User: The target is an integral membrane protein from Nitrobacteraceae: MRAATQFATVLSMSAVLAGQCAPALAAQAYEGFWASTKKDCRDQDSANRMSIEGGNRLYWYETRCRASEITADGKLSWKMKLACEGEGEKYRSSPRVSIAADGKLVMDNSPVGQGKRQTYVRCEIAKRR

The starting minibinder is: QQQQSQRLENALRLAELVVRYYSIRQKYGLNDPLDEKDAKSDDQRAAWLEVDRLEDQIEELQQ

Modelled complex:
Amino acid sequence: MRAATQFATVLSMSAVLAGQCAPALAAQAYEGFWASTKKDCRDQDSANRMSIEGGNRLYWYETRCRASEITADGKLSWKMKLACEGEGEKYRSSPRVSIAADGKLVMDNSPVGQGKRQTYVRCEIAKRR
Amino acid sequence: QQQQSQRLENALRLAELVVRYYSIRQKYGLNDPLDEKDAKSDDQRAAWLEVDRLEDQIEELQQ
């Protein structure tokens, strides 16, 4: 569309759409549900829960982020560029996510927790009947 | 050391299983709570059974 140079069409095609409906990426080891403690895994409204879904969508209680770029820098380590929205504010974040030898997820420069390192245990993958 | 090597090896094994588990769920649309009898194709049913098997293996490695 030639009108793609118009601010509204181009922005909705690139920036806004990328923030809403980016295609899912292949699953990586960080996929799934995480929490600061195993007890927090069972509290769906806990601020200490985090999930990574569809390979590139990160969710906390009141913050959601979408990765525009994920680059592996080790077998169990990735750098991400995130577009985040939380409590009515939009911002960018560039965390590093890794899986430690004990199976915990470590997130440096996290979009939540004032940028401090966050450490999560993987929530149990419960069998379904 | 050997303990360090074993912990890393276990973490990599768990990661491999988790990646396979979520990849199959994503590819075949096996979001919760699909029962085997609710499968809409033989391929989806086979994928459900593999997911169930992977859940057992993952559970074993997590405890």

Advisor: All structures and binding effects here are model predictions, so experiments might show something different.

User: After L8W+V18E+V19T+Y22F, is the binder predicted to bind more or less avidly?

Advisor: Far less avidly, the model suggests. In the binder's first helix, Leu8 grazes target Ala101, Val18 lies against target Arg122, Val19 against target Gln28 and Ala29, and Tyr22 against target Glu31, Gly32 and Ile125. Making both valines polar may spoil this face, but the variant has no reliable pose to show it.

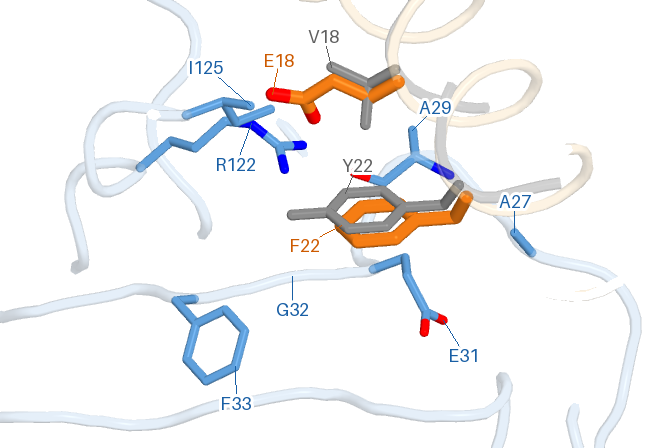
Y22F and V18E overlaid on the earlier pose, with old side chains gray, new ones orange and target residues, including Glu31, Arg122 and Ile125, blue. Throughout, dashed lines are the polar contacts of just the one model drawn; the text counts only contacts that most of the models share.

User: Does A11W+L12D+Y22R make the starting design a weaker binder in the model?

Advisor: Yes, much weaker in prediction. Binder Ala11 fits against target Ala101, and binder Leu12 against target Lys75 and Leu76. Tryptophan may crowd the first spot, while charges replace the packing surfaces of binder Leu12 and Tyr22. The variant cannot be placed with confidence, and no single mutation can be blamed.

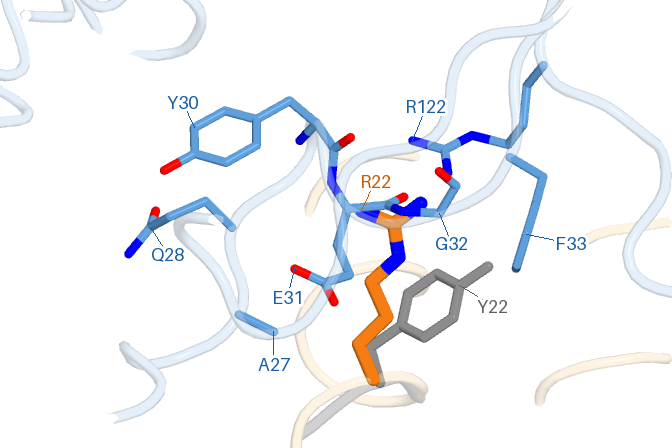
Y22R overlaid on the earlier pose, near target Glu31, Gly32 and Phe33.

User: Is L8I+Y22D+S23D worth pursuing for binding?

Advisor: No, it is predicted to bind worse than the start, and its pose is uncertain. Binder Leu8 and Ser23 only brush target Ala101 and Ala27, respectively, so Tyr22 has the most contact to lose. Removing its ring and adding acids near target Glu31 could both hurt.

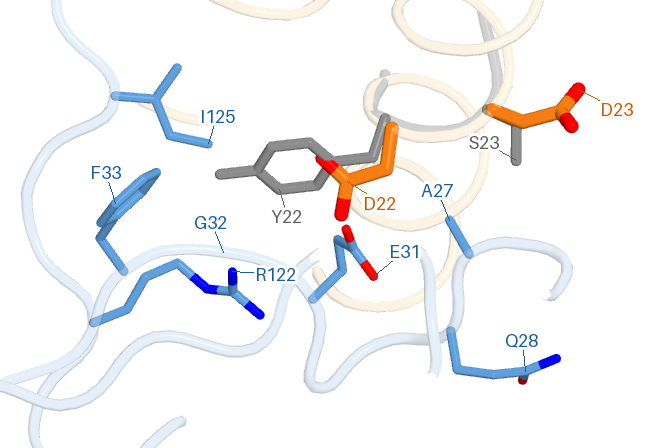
Y22D and S23D overlaid on the earlier pose, near target Ala27, Glu31 and Gly32.

User: Does L12V+V18A+D52L+E55Q cost us anything in binding?

Advisor: Yes, predicted binding drops, so the start remains the best design so far. Binder positions 12 and 18 offer less surface to target Leu76 and Arg122. In the second helix, binder Asp52 forms a salt bridge with target Lys127 and binder Glu55 rests against it, and the mutations remove both charges. Either loss could matter, though no dependable pose emerges.

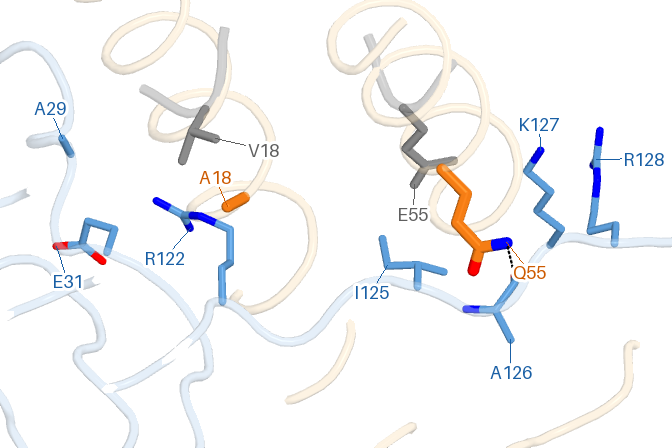
E55Q and V18A with target Arg122, Lys127 and Arg128.

User: Following L12E+D32Y, how does the binder compare with the best design so far?

Advisor: It is predicted to bind comparably, and neither mutation is kept. Binder Glu12 gives up leucine's contact with target Leu76 but forms a salt bridge with target Lys75. In the binder's loop, Tyr32 leans on target Arg128, which aspartate hardly reaches. These gains and losses may cancel.

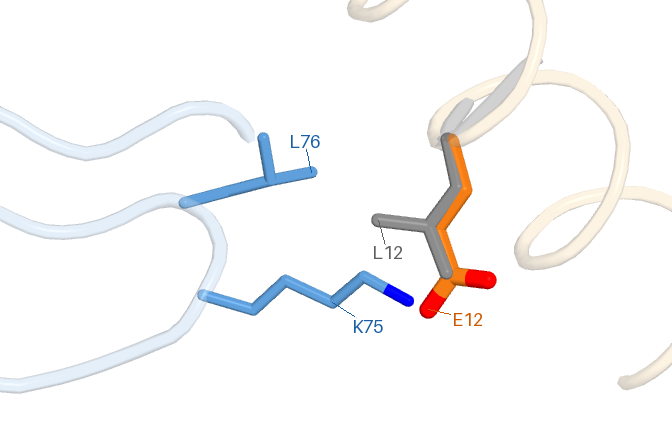
L12E with target Lys75 and Leu76.

User: How would binding shift if the binder took on Q26R?

Advisor: It is expected to strengthen, making this the best design so far. Binder Gln26, in the first helix, has no lasting contact. Arginine forms a salt bridge with target Glu31, hydrogen-bonds to the backbone of target Leu25 and lies against target Gly54. Its reach and positive charge appear to suit this patch, even though binder Tyr22 loses touch with target Ile125.

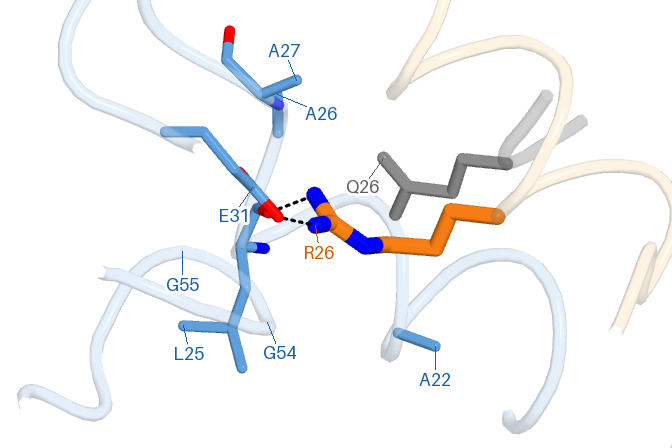
Q26R with target Leu25, Glu31 and Gly54.

User: After Y22K+R26Q+E59A, is that design expected to bind more or less avidly?

Advisor: Far less avidly, by prediction, with no trustworthy pose. The variant undoes binder Arg26, takes the ring of binder Tyr22 away from target Glu31 and Gly32, and removes binder Glu59, now paired with target Lys127. Losing both partners of target Glu31 is a plausible cause.

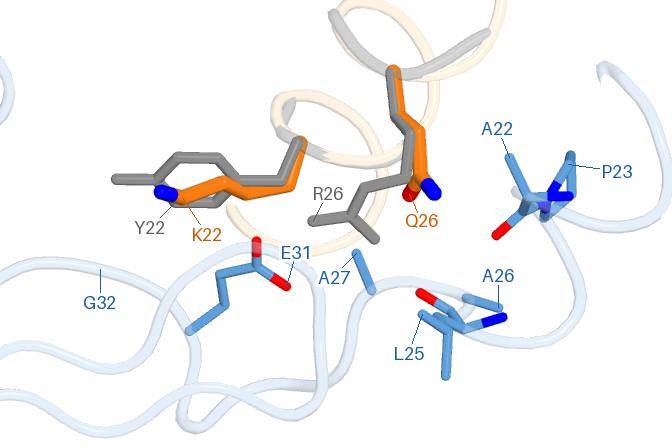
Y22K and R26Q overlaid on the earlier pose, near target Leu25, Glu31 and Gly32.

User: Can you tell me whether L30M+Q44A+W48L makes the Q26R design a weaker binder?

Advisor: Not weaker, just about equivalent in the model, so it is set aside. Binder positions 30, in the loop, and 44, in the second helix, have no consistent contact before or after. Binder Trp48 rests on target Arg128, and leucine gives that up at little apparent cost.

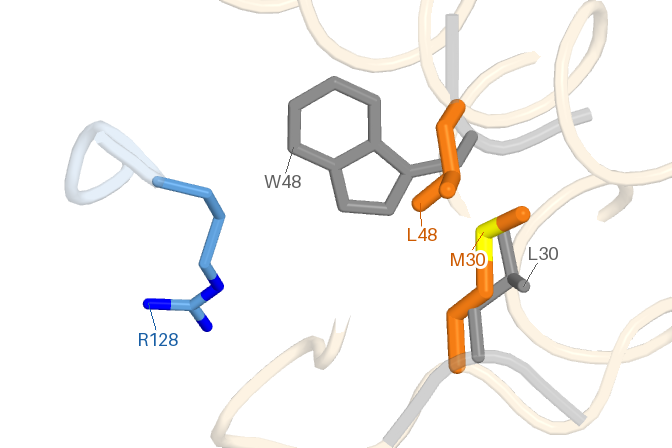
W48L and L30M with target Arg128.

User: Is R7K+R25Q+E59A worth pursuing for binding?

Advisor: Yes, it is predicted to bind better, and all three mutations carry forward. Binder Lys7 skims target Ala101 just as arginine does. Binder Gln25 hydrogen-bonds to target Arg128, where arginine has no stable contact and may be repelled. Binder Ala59 gives up the salt bridge to target Lys127, but binder Leu30, Asp52 and Glu55 gain contacts along target Lys127 and Arg128. A closer fit to this basic tail may explain the combined gain.

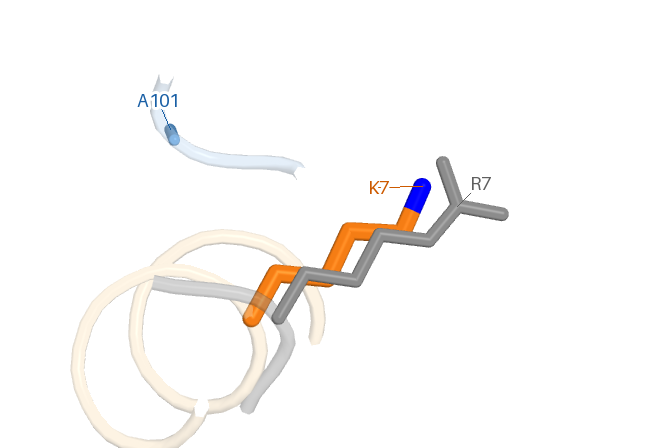
R7K with target Ala101.

User: Does A15G+V51L cost us any binding?

Advisor: No, it gains predicted binding and becomes the best design so far. In the first helix, binder Ala15 lightly touches target Ala29 and Leu76, and glycine touches only the former. In the second, binder Leu51 sits against target Arg128, as valine does. Binder Lys7 and Tyr22 settle onto target Ala101 and Ile125, respectively, while other contacts lapse, including the hydrogen bond from binder Gln25. The helices may seat better, but the contacts give no clear reason.

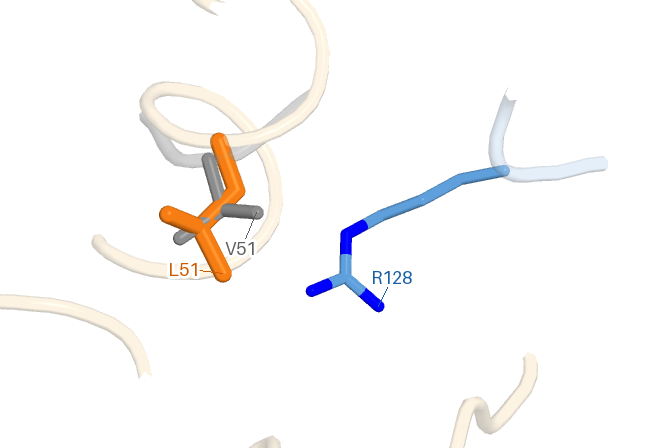
V51L with target Arg128.

User: Following V19A+D32Q+P33Q+D52M, how does binding compare with the best design so far?

Advisor: It is computed to be better, and all four are adopted. Binder Ala19 keeps valine's contact with target Gln28 but not target Ala27. In the binder's loop, previously unengaged position 32 now lies against target Ala126 and hydrogen-bonds to its backbone. Binder Asn31 gains a backbone hydrogen bond to target Arg128, while binder position 33 stays free. Binder Met52 trades aspartate's bonds to target Lys127 for packing against target Arg128. The better-anchored loop may outweigh the lost salt bridge.

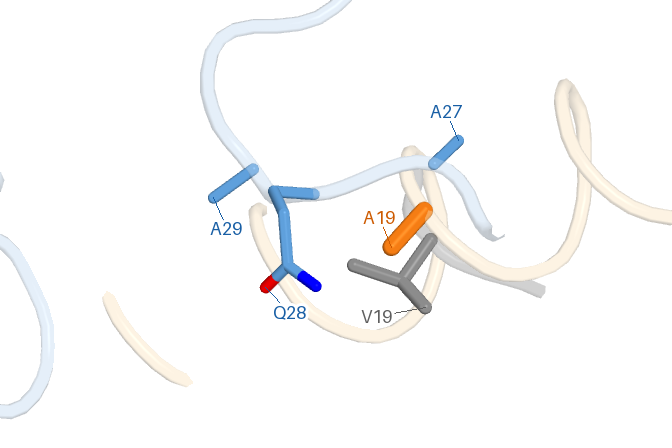
V19A with target Ala27, Gln28 and Ala29.

User: After Y21E+L51V, does the modelled binder hold on more or less avidly?

Advisor: Far less avidly, according to the prediction, and no clear pose is found. Binder Tyr21, in the first helix, covers target Ile125 and hydrogen-bonds to target Arg128. Glutamate could attract the arginine but is a poor partner for isoleucine. Binder Val51 also offers target Arg128 less surface, so both mutations may contribute.

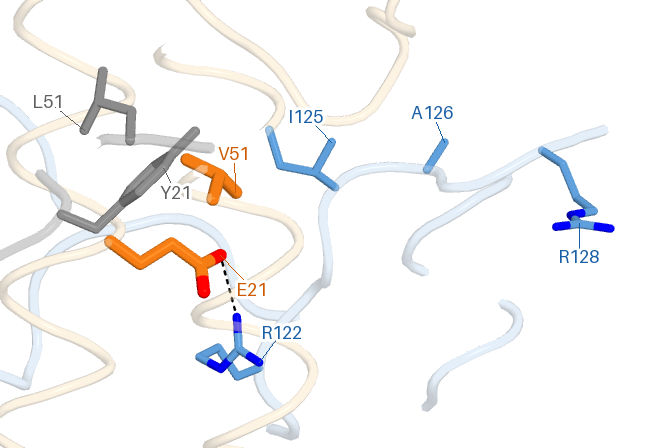
Y21E and L51V overlaid on no other structure, with target Ile125 and Arg128.

User: Would G15V+L30Q+E55V make this a weaker binder?

Advisor: Yes, it is predicted to be far weaker, with its placement unresolved. Binder Glu55 lies along target Lys127 and Arg128, holding the latter by a salt bridge and a hydrogen bond to its backbone. A valine side chain can make neither bond. Binder Val15 might also crowd target Ala29, whereas binder Leu30 has only a glancing contact with target Arg128 to lose.

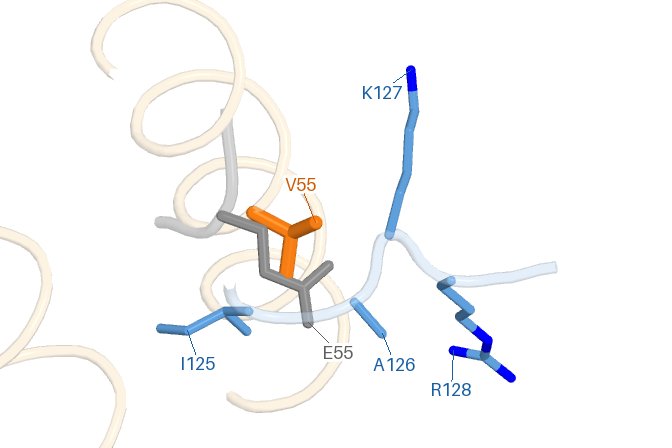
E55V with target Lys127 and Arg128.

User: Is L12E+Q25A+E55D+D56E worth taking further?

Advisor: No, its computed binding is much worse. Binder Glu12 adds a salt bridge to target Lys75, and binder Ala25 loses only a faint contact. Binder Asp55 still pairs with target Arg128 but no longer bonds to its backbone, and binder Glu56 loses aspartate's salt bridge to target Lys127. Hydrogen bonds from binder Tyr21, Asn31 and Gln32 also vanish. This suggests that the length of these acids matters as well as their charge.

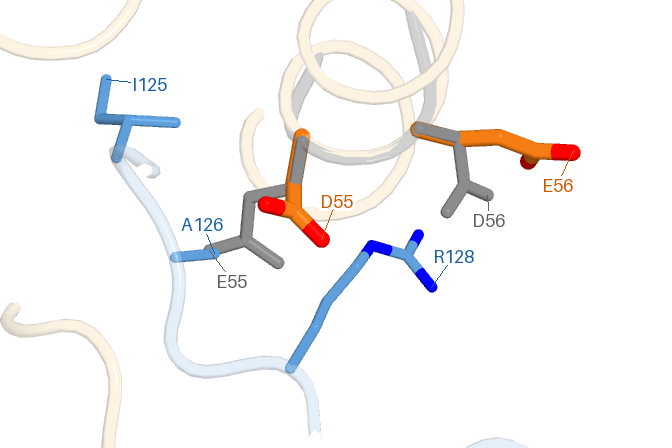
E55D and D56E near target Ala126 and Arg128, with the old binder overlaid on the new pose.

User: Does Q2L+L12E+A19D+W48L cost us anything?

Advisor: Yes, a great deal of predicted binding. Binder Ala19 nestles against target Gln28, whereas aspartate lands near the like charge of target Glu31. The pose shifts, binder Tyr22 leaves that glutamate, and binder Arg26 loses its hydrogen bond to target Leu25. Binder Glu12 pairs with target Lys75, binder Leu48 loses most of tryptophan's contact with target Arg128 and Arg129, and binder position 2 stays unengaged. Repulsion at binder Asp19 is a likely contributor.

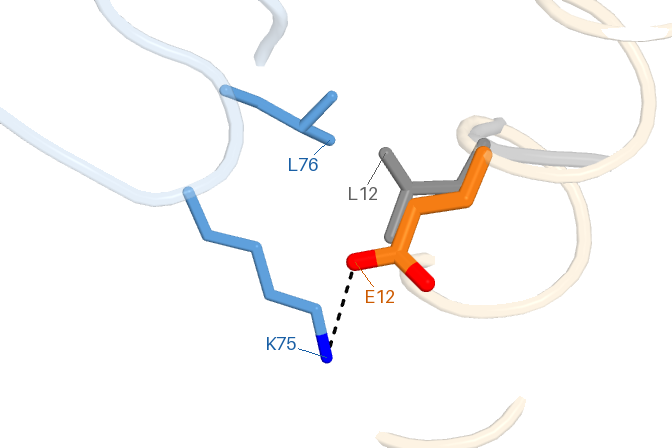
L12E near target Lys75 and Leu76, with the old binder overlaid on the new pose.

User: With G15A+Q32D+L51V, how does it compare with the best design so far?

Advisor: It binds far worse in the model. Binder Asp32 loses glutamine's hydrogen bond and packing with target Ala126 and merely grazes target Arg128. Binder Ala15 brushes target Ala29 and Leu76, and binder Val51 still meets target Arg128. Binder Gln25 regains its hydrogen bond, but binder Tyr22 leaves target Ile125. Both the released loop and the reversal of A15G+V51L may count.

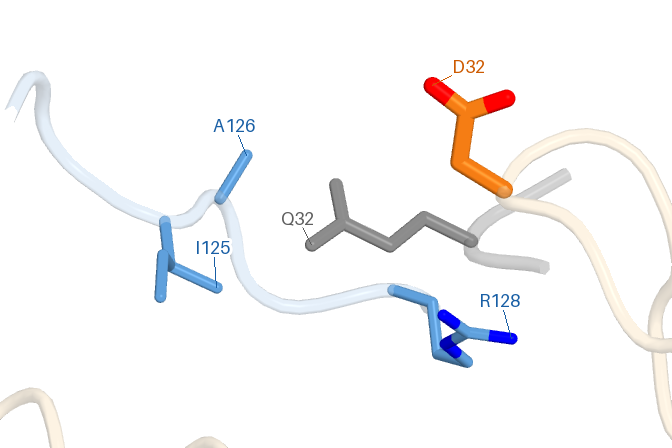
Q32D with target Ile125, Ala126 and Arg128.

User: How would binding shift with Y22R+R26Q+Q32I+I58L?

Advisor: It is expected to weaken sharply, and no convincing pose remains. The binder loses Tyr22 and Arg26 around target Glu31, and isoleucine cannot make the side-chain hydrogen bond from binder Gln32 to target Ala126. Binder Leu58 also reshapes a contact with target Ile125. These effects cannot be separated.

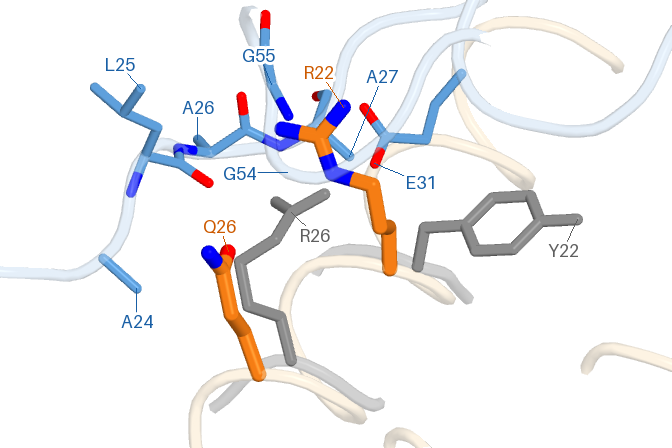
Y22R and R26Q overlaid on the earlier pose, near target Leu25, Glu31 and Gly54.

User: After L12E+W48L, is predicted binding more or less avid?

Advisor: Apparently neither; modelled binding looks about unchanged, and the pair is not kept. Binder Glu12 retains leucine's contacts with target Lys75 and Leu76 and adds a salt bridge to the lysine. Binder Leu48 hardly reaches target Arg128, whereas tryptophan covers target Arg128 and Arg129. The effects may be small or may offset each other. This also points toward A19D as the main trouble in Q2L+L12E+A19D+W48L.

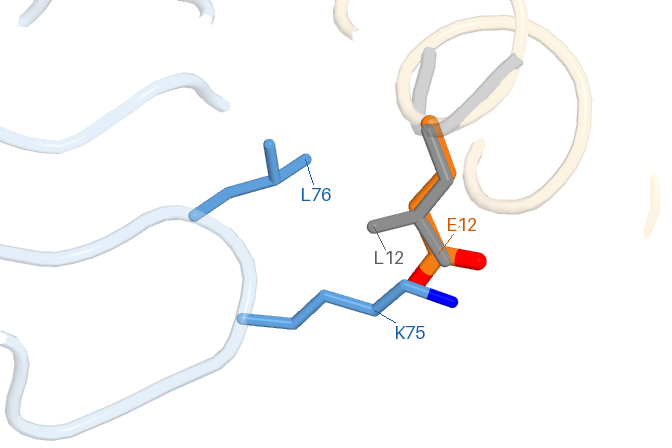
L12E with target Lys75 and Leu76.

User: Which design is best overall?

Advisor: The one carrying R7K+A15G+V19A+R25Q+Q26R+D32Q+P33Q+V51L+D52M+E59A. It is predicted to bind far better than the start, with a confidently modelled interface.

Its sequence is: QQQQSQKLENALRLGELVARYYSIQRKYGLNQQLDEKDAKSDDQRAAWLELMRLEDQIAELQQ

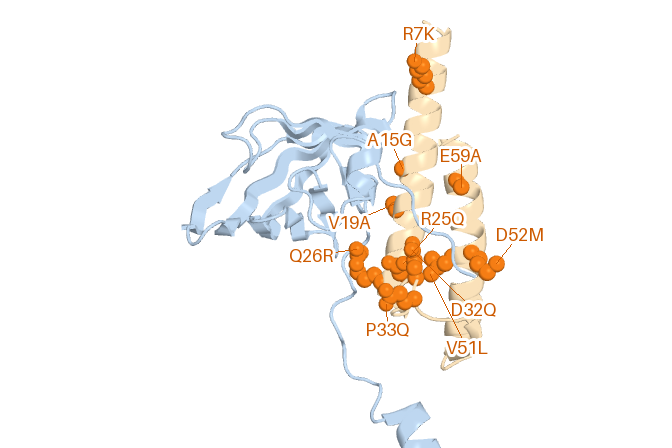
The final complex, with the target pale blue, the binder pale orange and side chains that differ from the start as orange spheres.

User: What does this target want from a binder?

Advisor: The predictions favor arginine at binder position 26, reaching target Glu31 and the backbone of target Leu25. This is the only gain traced to a single mutation. The rest of the first helix appears to need tyrosines at 21 and 22 against target Ile125, valine at 18 against target Arg122, and small residues at 11, 15 and 19.

Along the target's tail, they favor binder Gln32 for the backbone of target Ala126, and binder Glu55 and Asp56 for the charges of target Arg128 and Lys127. Nonpolar side chains at binder positions 51 and 52 cradle target Arg128, and binder Ile58 meets target Ile125. Binder positions 12 and 48 tolerate glutamate and leucine, respectively.

The predictions argue against charged replacements for the binder's Tyr21 or Tyr22, an acid at 19, added bulk at 15, and changes to Gln32 or to the acids at 55 and 56, although each warning is inferred from variants with several mutations.